Biochemist: The target is an ABM domain-containing protein, with this sequence: MTVTVVAVLTAKVGRAGELIDAFEKVSPLVHAEEGCETYAAHRERDGDAVVMFERWATAAALDAHATGEPLARLNELIADVLVRPYDVWFLDAVPLGDEQKGRVPGGRR

The starting minibinder is: MNPKERVMIFQAELLDEEELEEALRELGRLYEEAAAAGDEEGARRAAAFYKHSLKVLEKKKRRRERRERRR

The two are predicted to dock like this:
């Protein structure tokens, strides 16, 4: 079944742009990975965090991403930018209410 | 595999050598448990994560050895 991921990456003061730059480089590669339905960076307003909202078609697709080169490259690019290892939650959707509004949106493929 | 172990696998490149060695021991244990339970999918998953973490550890050791040679 699908897996939703939330990751919170906290940059050193004033360096959130470097996180965004890293995601700019790897996001096309991650979007091309089998089973990637959403991989979407969000920048904290008035802060130094970047929050990722992700959706993966299956647990197997997420496992392949976890050991894939795009994620490894991302981690290497951001290691010195982070104040600490980032937080990650692996989540099951609880679809409530409207079918579109109650779900994290995903791409077609 | 518990949530902390999954987070560690996602961030293998951010871990130090000691943390990676601990992750490898835990993944070995998870592999043995899955194999004993006949959980082929779990065993394959643990093995794949073990291989990945080992590659990351070996890369970090080579980088450290290079720095030590320069001194």

All structures and outcomes here come from computational predictions of the interface, not from measurements.

What does F10Y/F49N do to the binder?

Structural biologist: Loop residue Phe10 rests against the target's Leu62, His65, Ala66, Leu71 and Phe90, and Phe49, in the third helix, against its Asp63 and Thr67. The pair is a predicted gain and becomes the template for further substitutions. Tyr10 hydrogen-bonds to target Glu54 and His65, while Asn49 only grazes Thr67. Either substitution could be responsible.

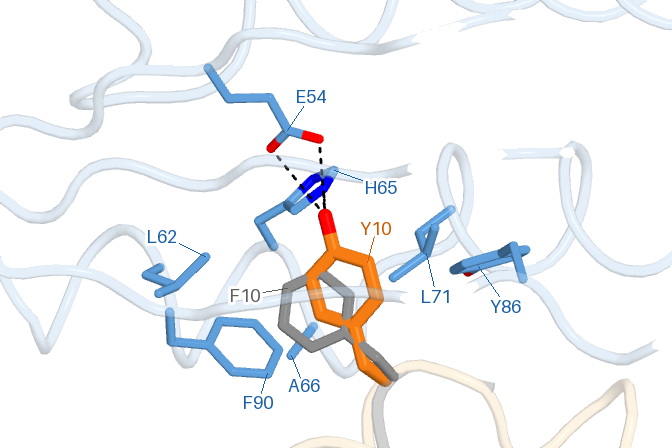
F10Y is shown with the old side chain gray, the new one orange, and target residues including Glu54 and His65 blue. The close-ups each come from a single predicted structure, whose polar contacts are dashed; some don't hold up in repeat predictions, and the text doesn't count them.

Biochemist: What about reversing just one, with N49F?

Structural biologist: Asn49 hardly reaches target Thr67, yet replacing it sharply reduces predicted binding. Phe49 meets target Asp63, Ala66 and Thr67, but binder Tyr10 loses its hydrogen bond to target Glu54. The two rings may favor incompatible placements. Asn49 stays.

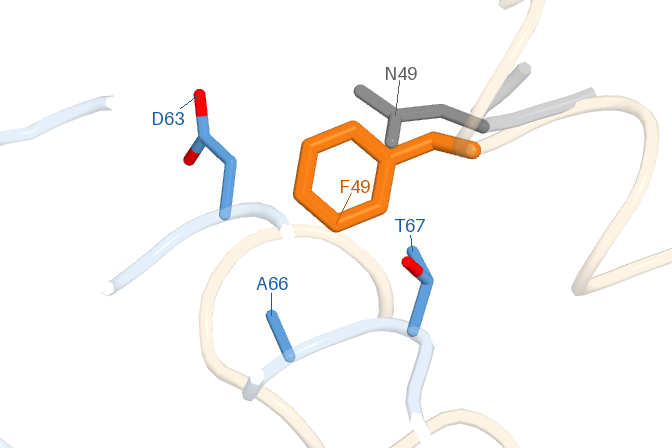
N49F is shown with target Asp63, Ala66 and Thr67.

Biochemist: And V7I/I9Y/E13D?

Structural biologist: In the first helix, Val7 touches target Val88, and Ile9 brushes Ala66 and Thr67. Loop residue Glu13 lies against target Ala72, Asn75 and Glu76, hydrogen-bonding to Asn75. This candidate scores far below the template and cannot be placed reliably. The shorter aspartate might not reach Asn75, though its effect isn't isolated.

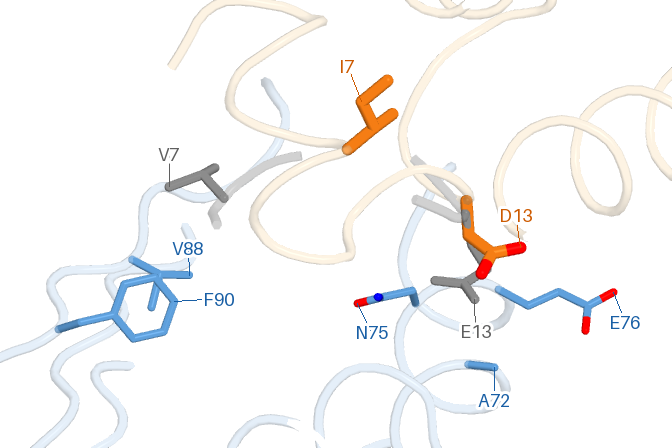
E13D and V7I appear with target Asn75, Glu76 and Val88.

Biochemist: What happens with Y10G?

Structural biologist: Besides its hydrogen bonds, Tyr10 has contacts with target Ala66, Leu71, Tyr86, Val88 and Phe90. Removing its side chain is computed to be favorable, so Gly10 joins the template. The backbone hydrogen bond to target Asn75 survives, and binder Ile9 now settles against target Val88 and Phe90. Glycine's small size and backbone freedom may let this region seat better.

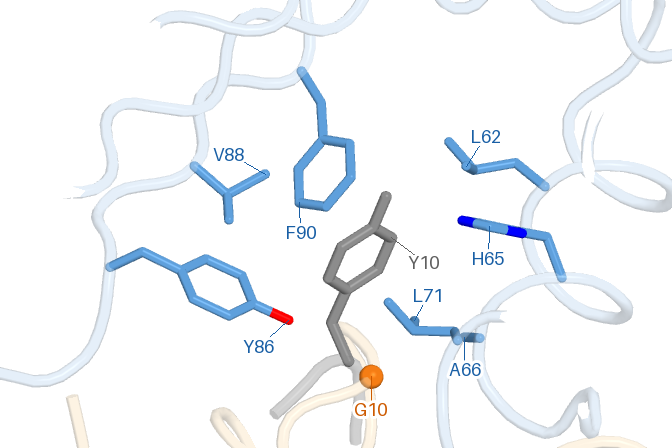
Y10G is shown with target His65, Leu71, Val88 and Phe90.

Biochemist: How does G10V/E13S fare?

Structural biologist: Gly10 and Glu13 both hydrogen-bond to target Asn75. Replacing them is a large predicted loss, leaving no dependable binding geometry. Branched valine could strain the loop, or serine could be too short to replace glutamate.

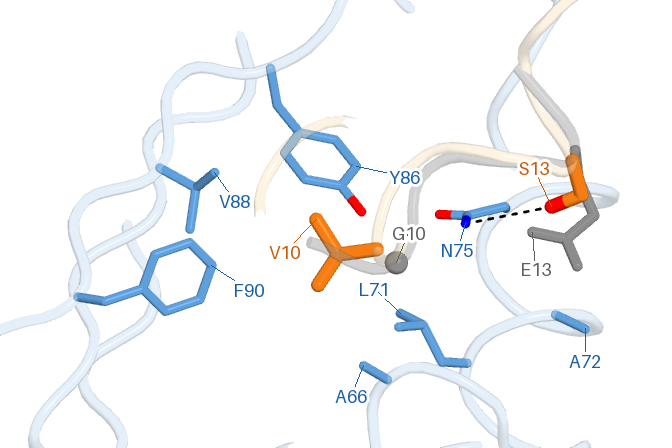
G10V and E13S appear with target Leu71, Ala72 and Asn75.

Biochemist: And A48L, in the third helix?

Structural biologist: Ala48 just skims target Thr67. Predicted binding is essentially unchanged, so the template keeps alanine. Leucine reaches target Asp63 and Thr67, binder Arg44 forms a salt bridge with that aspartate, and binder His52 hydrogen-bonds to the threonine's backbone. The contacts don't explain why no benefit follows.

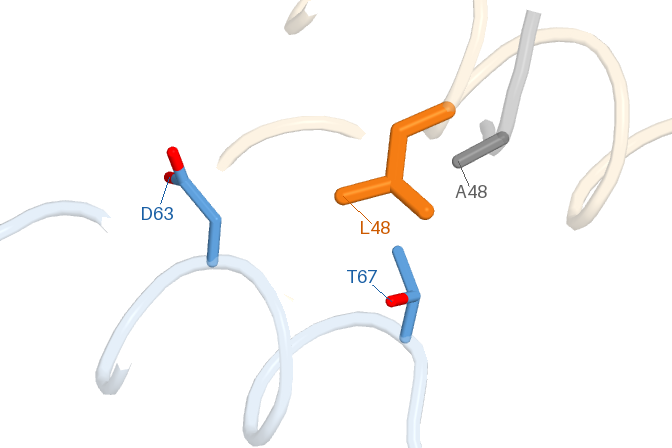
A48L is shown beside target Asp63 and Thr67.

Biochemist: What does L14V do in the loop?

Structural biologist: Leu14 nestles against target Asn75, Ala79 and Tyr86. The valine candidate is expected to be a weaker binder. Val14 trades Tyr86 for target Leu82 and Pro85, and binder Glu13 loses its hydrogen bond to Asn75. Leucine's longer reach probably helps position the loop.

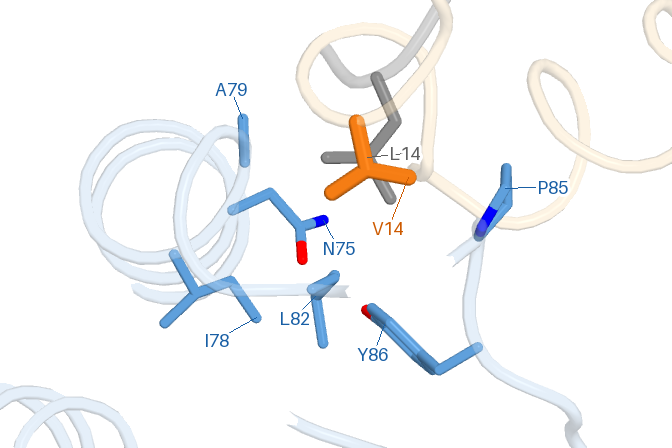
L14V appears with target Ala79, Leu82, Pro85 and Tyr86.

Biochemist: Suppose both neighbors change, as in E13L/L14Q?

Structural biologist: Together, Glu13 and Leu14 cover the target's helix from Ala72 to Ala79. This candidate is computed to be strongly unfavorable, and its placement is uncertain. Leucine cannot supply glutamate's hydrogen bond, while glutamine brings a polar group to a largely nonpolar patch, so both may contribute.

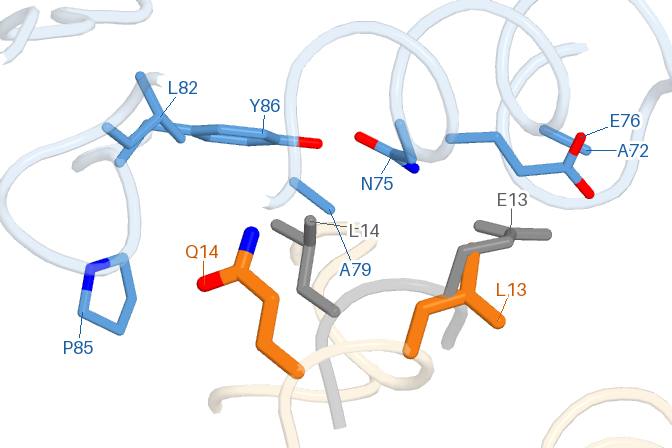
E13L and L14Q are shown with target Asn75, Ala79 and Tyr86.

Biochemist: What about Q11F/N49S?

Structural biologist: Loop residue Gln11 leans on target Tyr86 and hydrogen-bonds to its backbone, while Asn49 scarcely meets target Thr67. Predicted binding falls steeply, with no trustworthy arrangement to inspect. Losing glutamine's hydrogen bond is a plausible cause, but serine may share the blame.

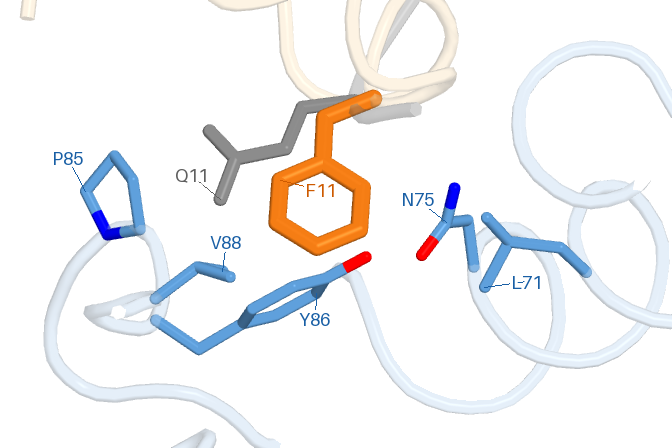
Q11F is laid onto the earlier design's pose, near target Pro85 and Tyr86.

Biochemist: And K4A?

Structural biologist: Lys4, in the first helix, makes no lasting contact with the target. The candidate scores about level with the template and isn't carried forward. Alanine makes none either, which probably explains the indifference.

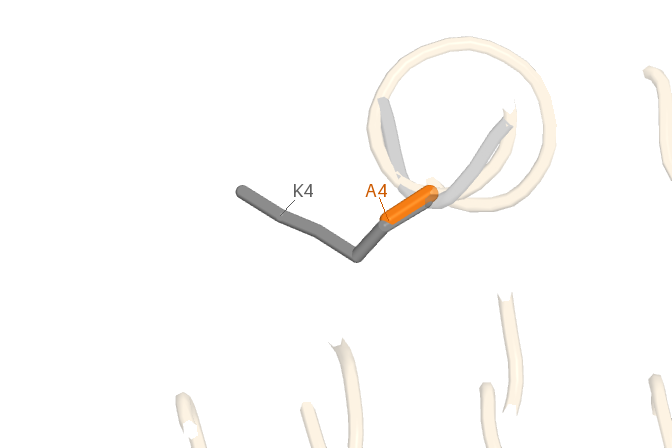
K4A is shown with no target residue close enough to draw.

Biochemist: How does N2S/A48L/N49F compare?

Structural biologist: Asn2 has no steady partner, and Ala48 and Asn49 only brush target Thr67. Predicted binding improves, making this the template. Ser2 remains unengaged, while Leu48 and Phe49 cover target Asp63 and Thr67, with the ring also reaching Ala66. Binder Arg44 and His52 gain the bonds seen with A48L.

Alone, A48L was neutral and N49F, alongside Tyr10, was very unfavorable. Gly10 may leave room for Phe49 to fit, or Leu48 may support it, but no single substitution can take the credit.

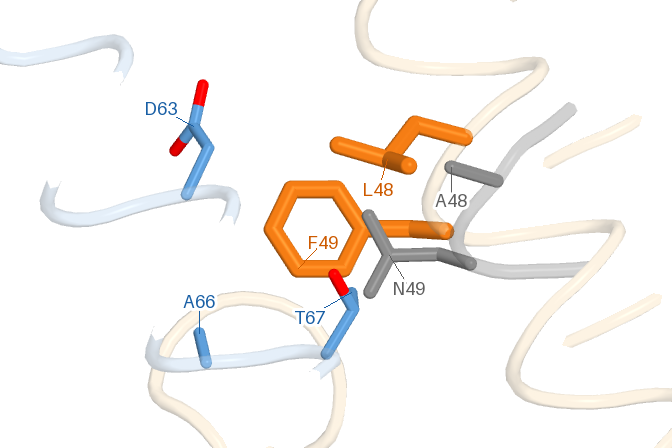
N49F and A48L appear with target Asp63, Ala66 and Thr67.

Biochemist: What follows from R6N/H52Y/R63K?

Structural biologist: Binder Arg6 touches target Pro85, His52 hydrogen-bonds to the backbone of target Thr67, and binder Arg63 pairs with target Glu76. The result is a predicted loss. Tyr52 still touches Thr67 but lacks the hydrogen bond, and Asn6 and Lys63 hold no steady contacts. Any of these losses could matter.

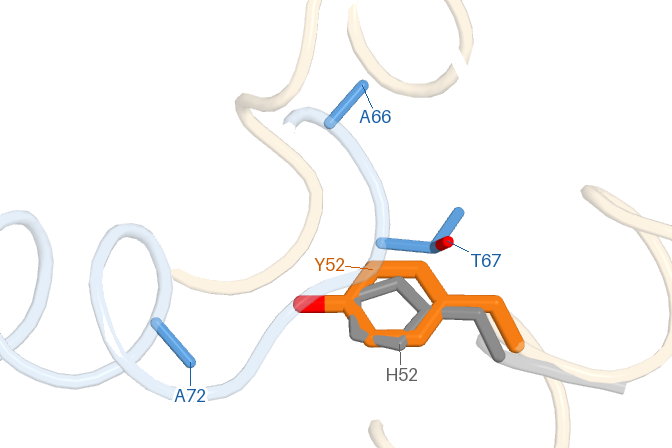
H52Y is shown with target Ala66, Thr67 and Ala72.

Biochemist: And G10N/F49V?

Structural biologist: Gly10 bonds through its backbone to target Asn75, and Phe49 covers target Asp63, Ala66 and Thr67. This candidate is expected to bind much more weakly. Asn10 keeps the bond and adds contact with target Ala66 and Leu71, but Val49 disengages and binder His52 loses its hydrogen bond. Valine may be too small, or asparagine may hinder the loop.

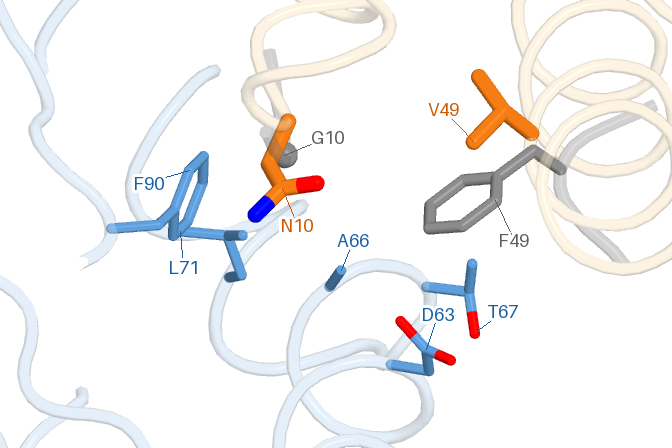
G10N and F49V appear with target Ala66, Thr67 and Leu71.

Biochemist: What does E13R/L14M/L48R do?

Structural biologist: Glu13 hydrogen-bonds to target Asn75, Leu14 meets target Asn75, Ala79 and Tyr86, and Leu48 lies on target Asp63 and Thr67. The combination scores far below the template. Arg13 forms salt bridges with target Glu69 and Glu76 but abandons Asn75, while Met14 and Arg48 keep their predecessors' partners. Binder Arg44 and Lys55 lose their bridges to target Asp63 and Glu69, so the new arginines may compete for acids that were already paired.

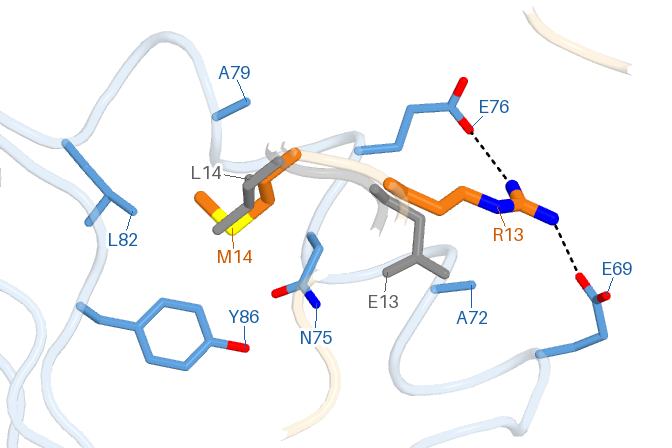
L14M and E13R are shown with target Glu69, Asn75, Glu76 and Tyr86.

Biochemist: How about G10F/H52N/K59S?

Structural biologist: Gly10 and His52 hydrogen-bond to target Asn75 and Thr67 respectively, and Lys59, in the third helix, pairs with target Glu76. Predicted binding is greatly reduced. Phe10 regains contact with target Leu62, Ala66, Leu71 and Phe90, but Asn52 lacks the hydrogen bond and Ser59 the salt bridge. The ring may be a burden itself, or may simply fail to compensate.

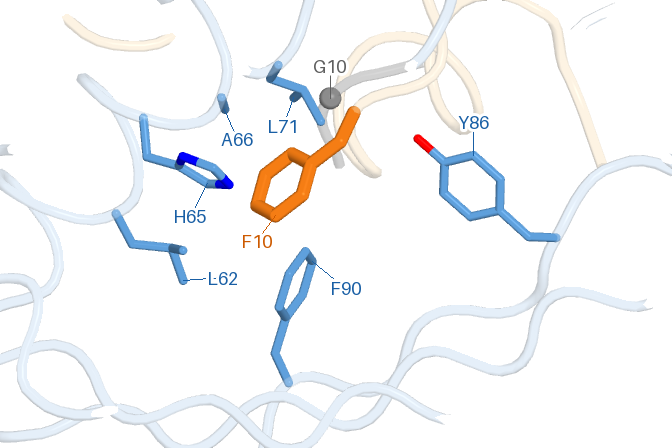
G10F appears with target Leu62, Ala66, Leu71 and Phe90.

Biochemist: And Q11M/K59L?

Structural biologist: Gln11 bonds to the backbone of target Tyr86, and Lys59 bridges to target Glu76. The pair is computed to be unfavorable. Met11 touches Tyr86 without the hydrogen bond, Leu59 has no stable partner, and binder Arg6 leaves target Pro85. The missing polar interactions are a likely cause.

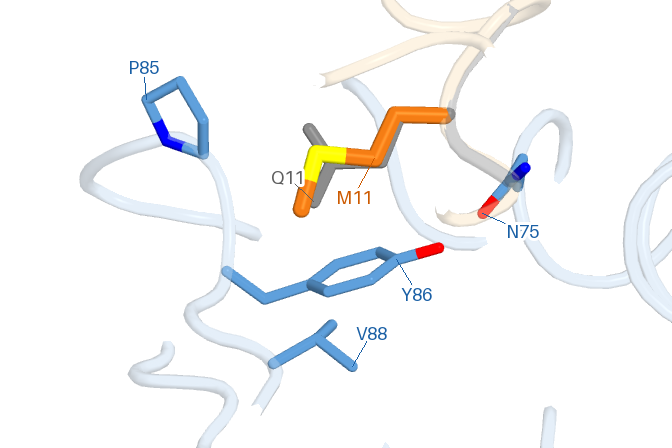
Q11M is shown with target Pro85, Tyr86 and Val88.

Biochemist: Which design comes out best overall?

Structural biologist: The template produced by N2S/A48L/N49F, which is expected to be a far stronger binder than the start and has a confidently predicted interface. With position 49 back to phenylalanine, its net substitutions are N2S/F10G/A48L: MSPKERVMIGQAELLDEEELEEALRELGRLYEEAAAAGDEEGARRAALFYKHSLKVLEKKKRRRERRERRR

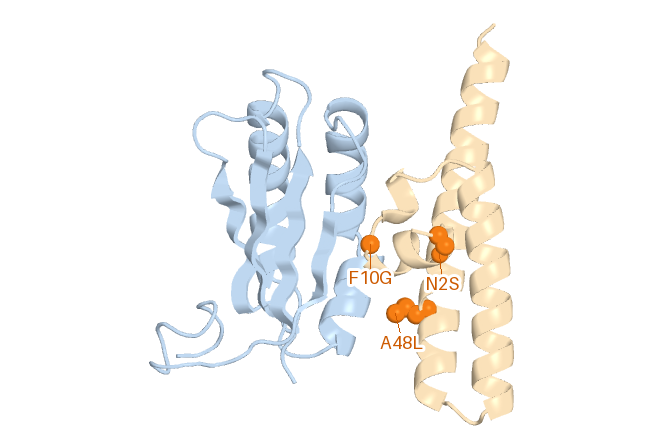
The final complex shows the target in pale blue and the binder in pale orange, with side chains that differ from the start as orange spheres.

Biochemist: So what does this target want from a binder?

Structural biologist: The predictions favor a loop with glycine at 10, glutamine at 11 to bond with the backbone of target Tyr86, glutamate at 13 to bond with target Asn75, and leucine at 14 against target Ala79 and Tyr86. Nearby, the binder's nonpolar Ile9 covers target Val88 and Phe90.

In the third helix, they favor bulky Leu48 and Phe49 together over target Asp63 and Thr67, with His52 bonding to that threonine's backbone. Positive side chains meet the target's acids: binder Arg44 and Arg45 at Asp63, Lys55 at Glu69, and Lys59 and Arg63 at Glu76.

They argue against pairing Tyr10 with Phe49 and against shortening Leu14 to valine. Replacing binder Gln11, Glu13, His52 or Lys59 also looks risky, although that evidence comes only from combined substitutions. Extra contacts alone do not guarantee a predicted gain.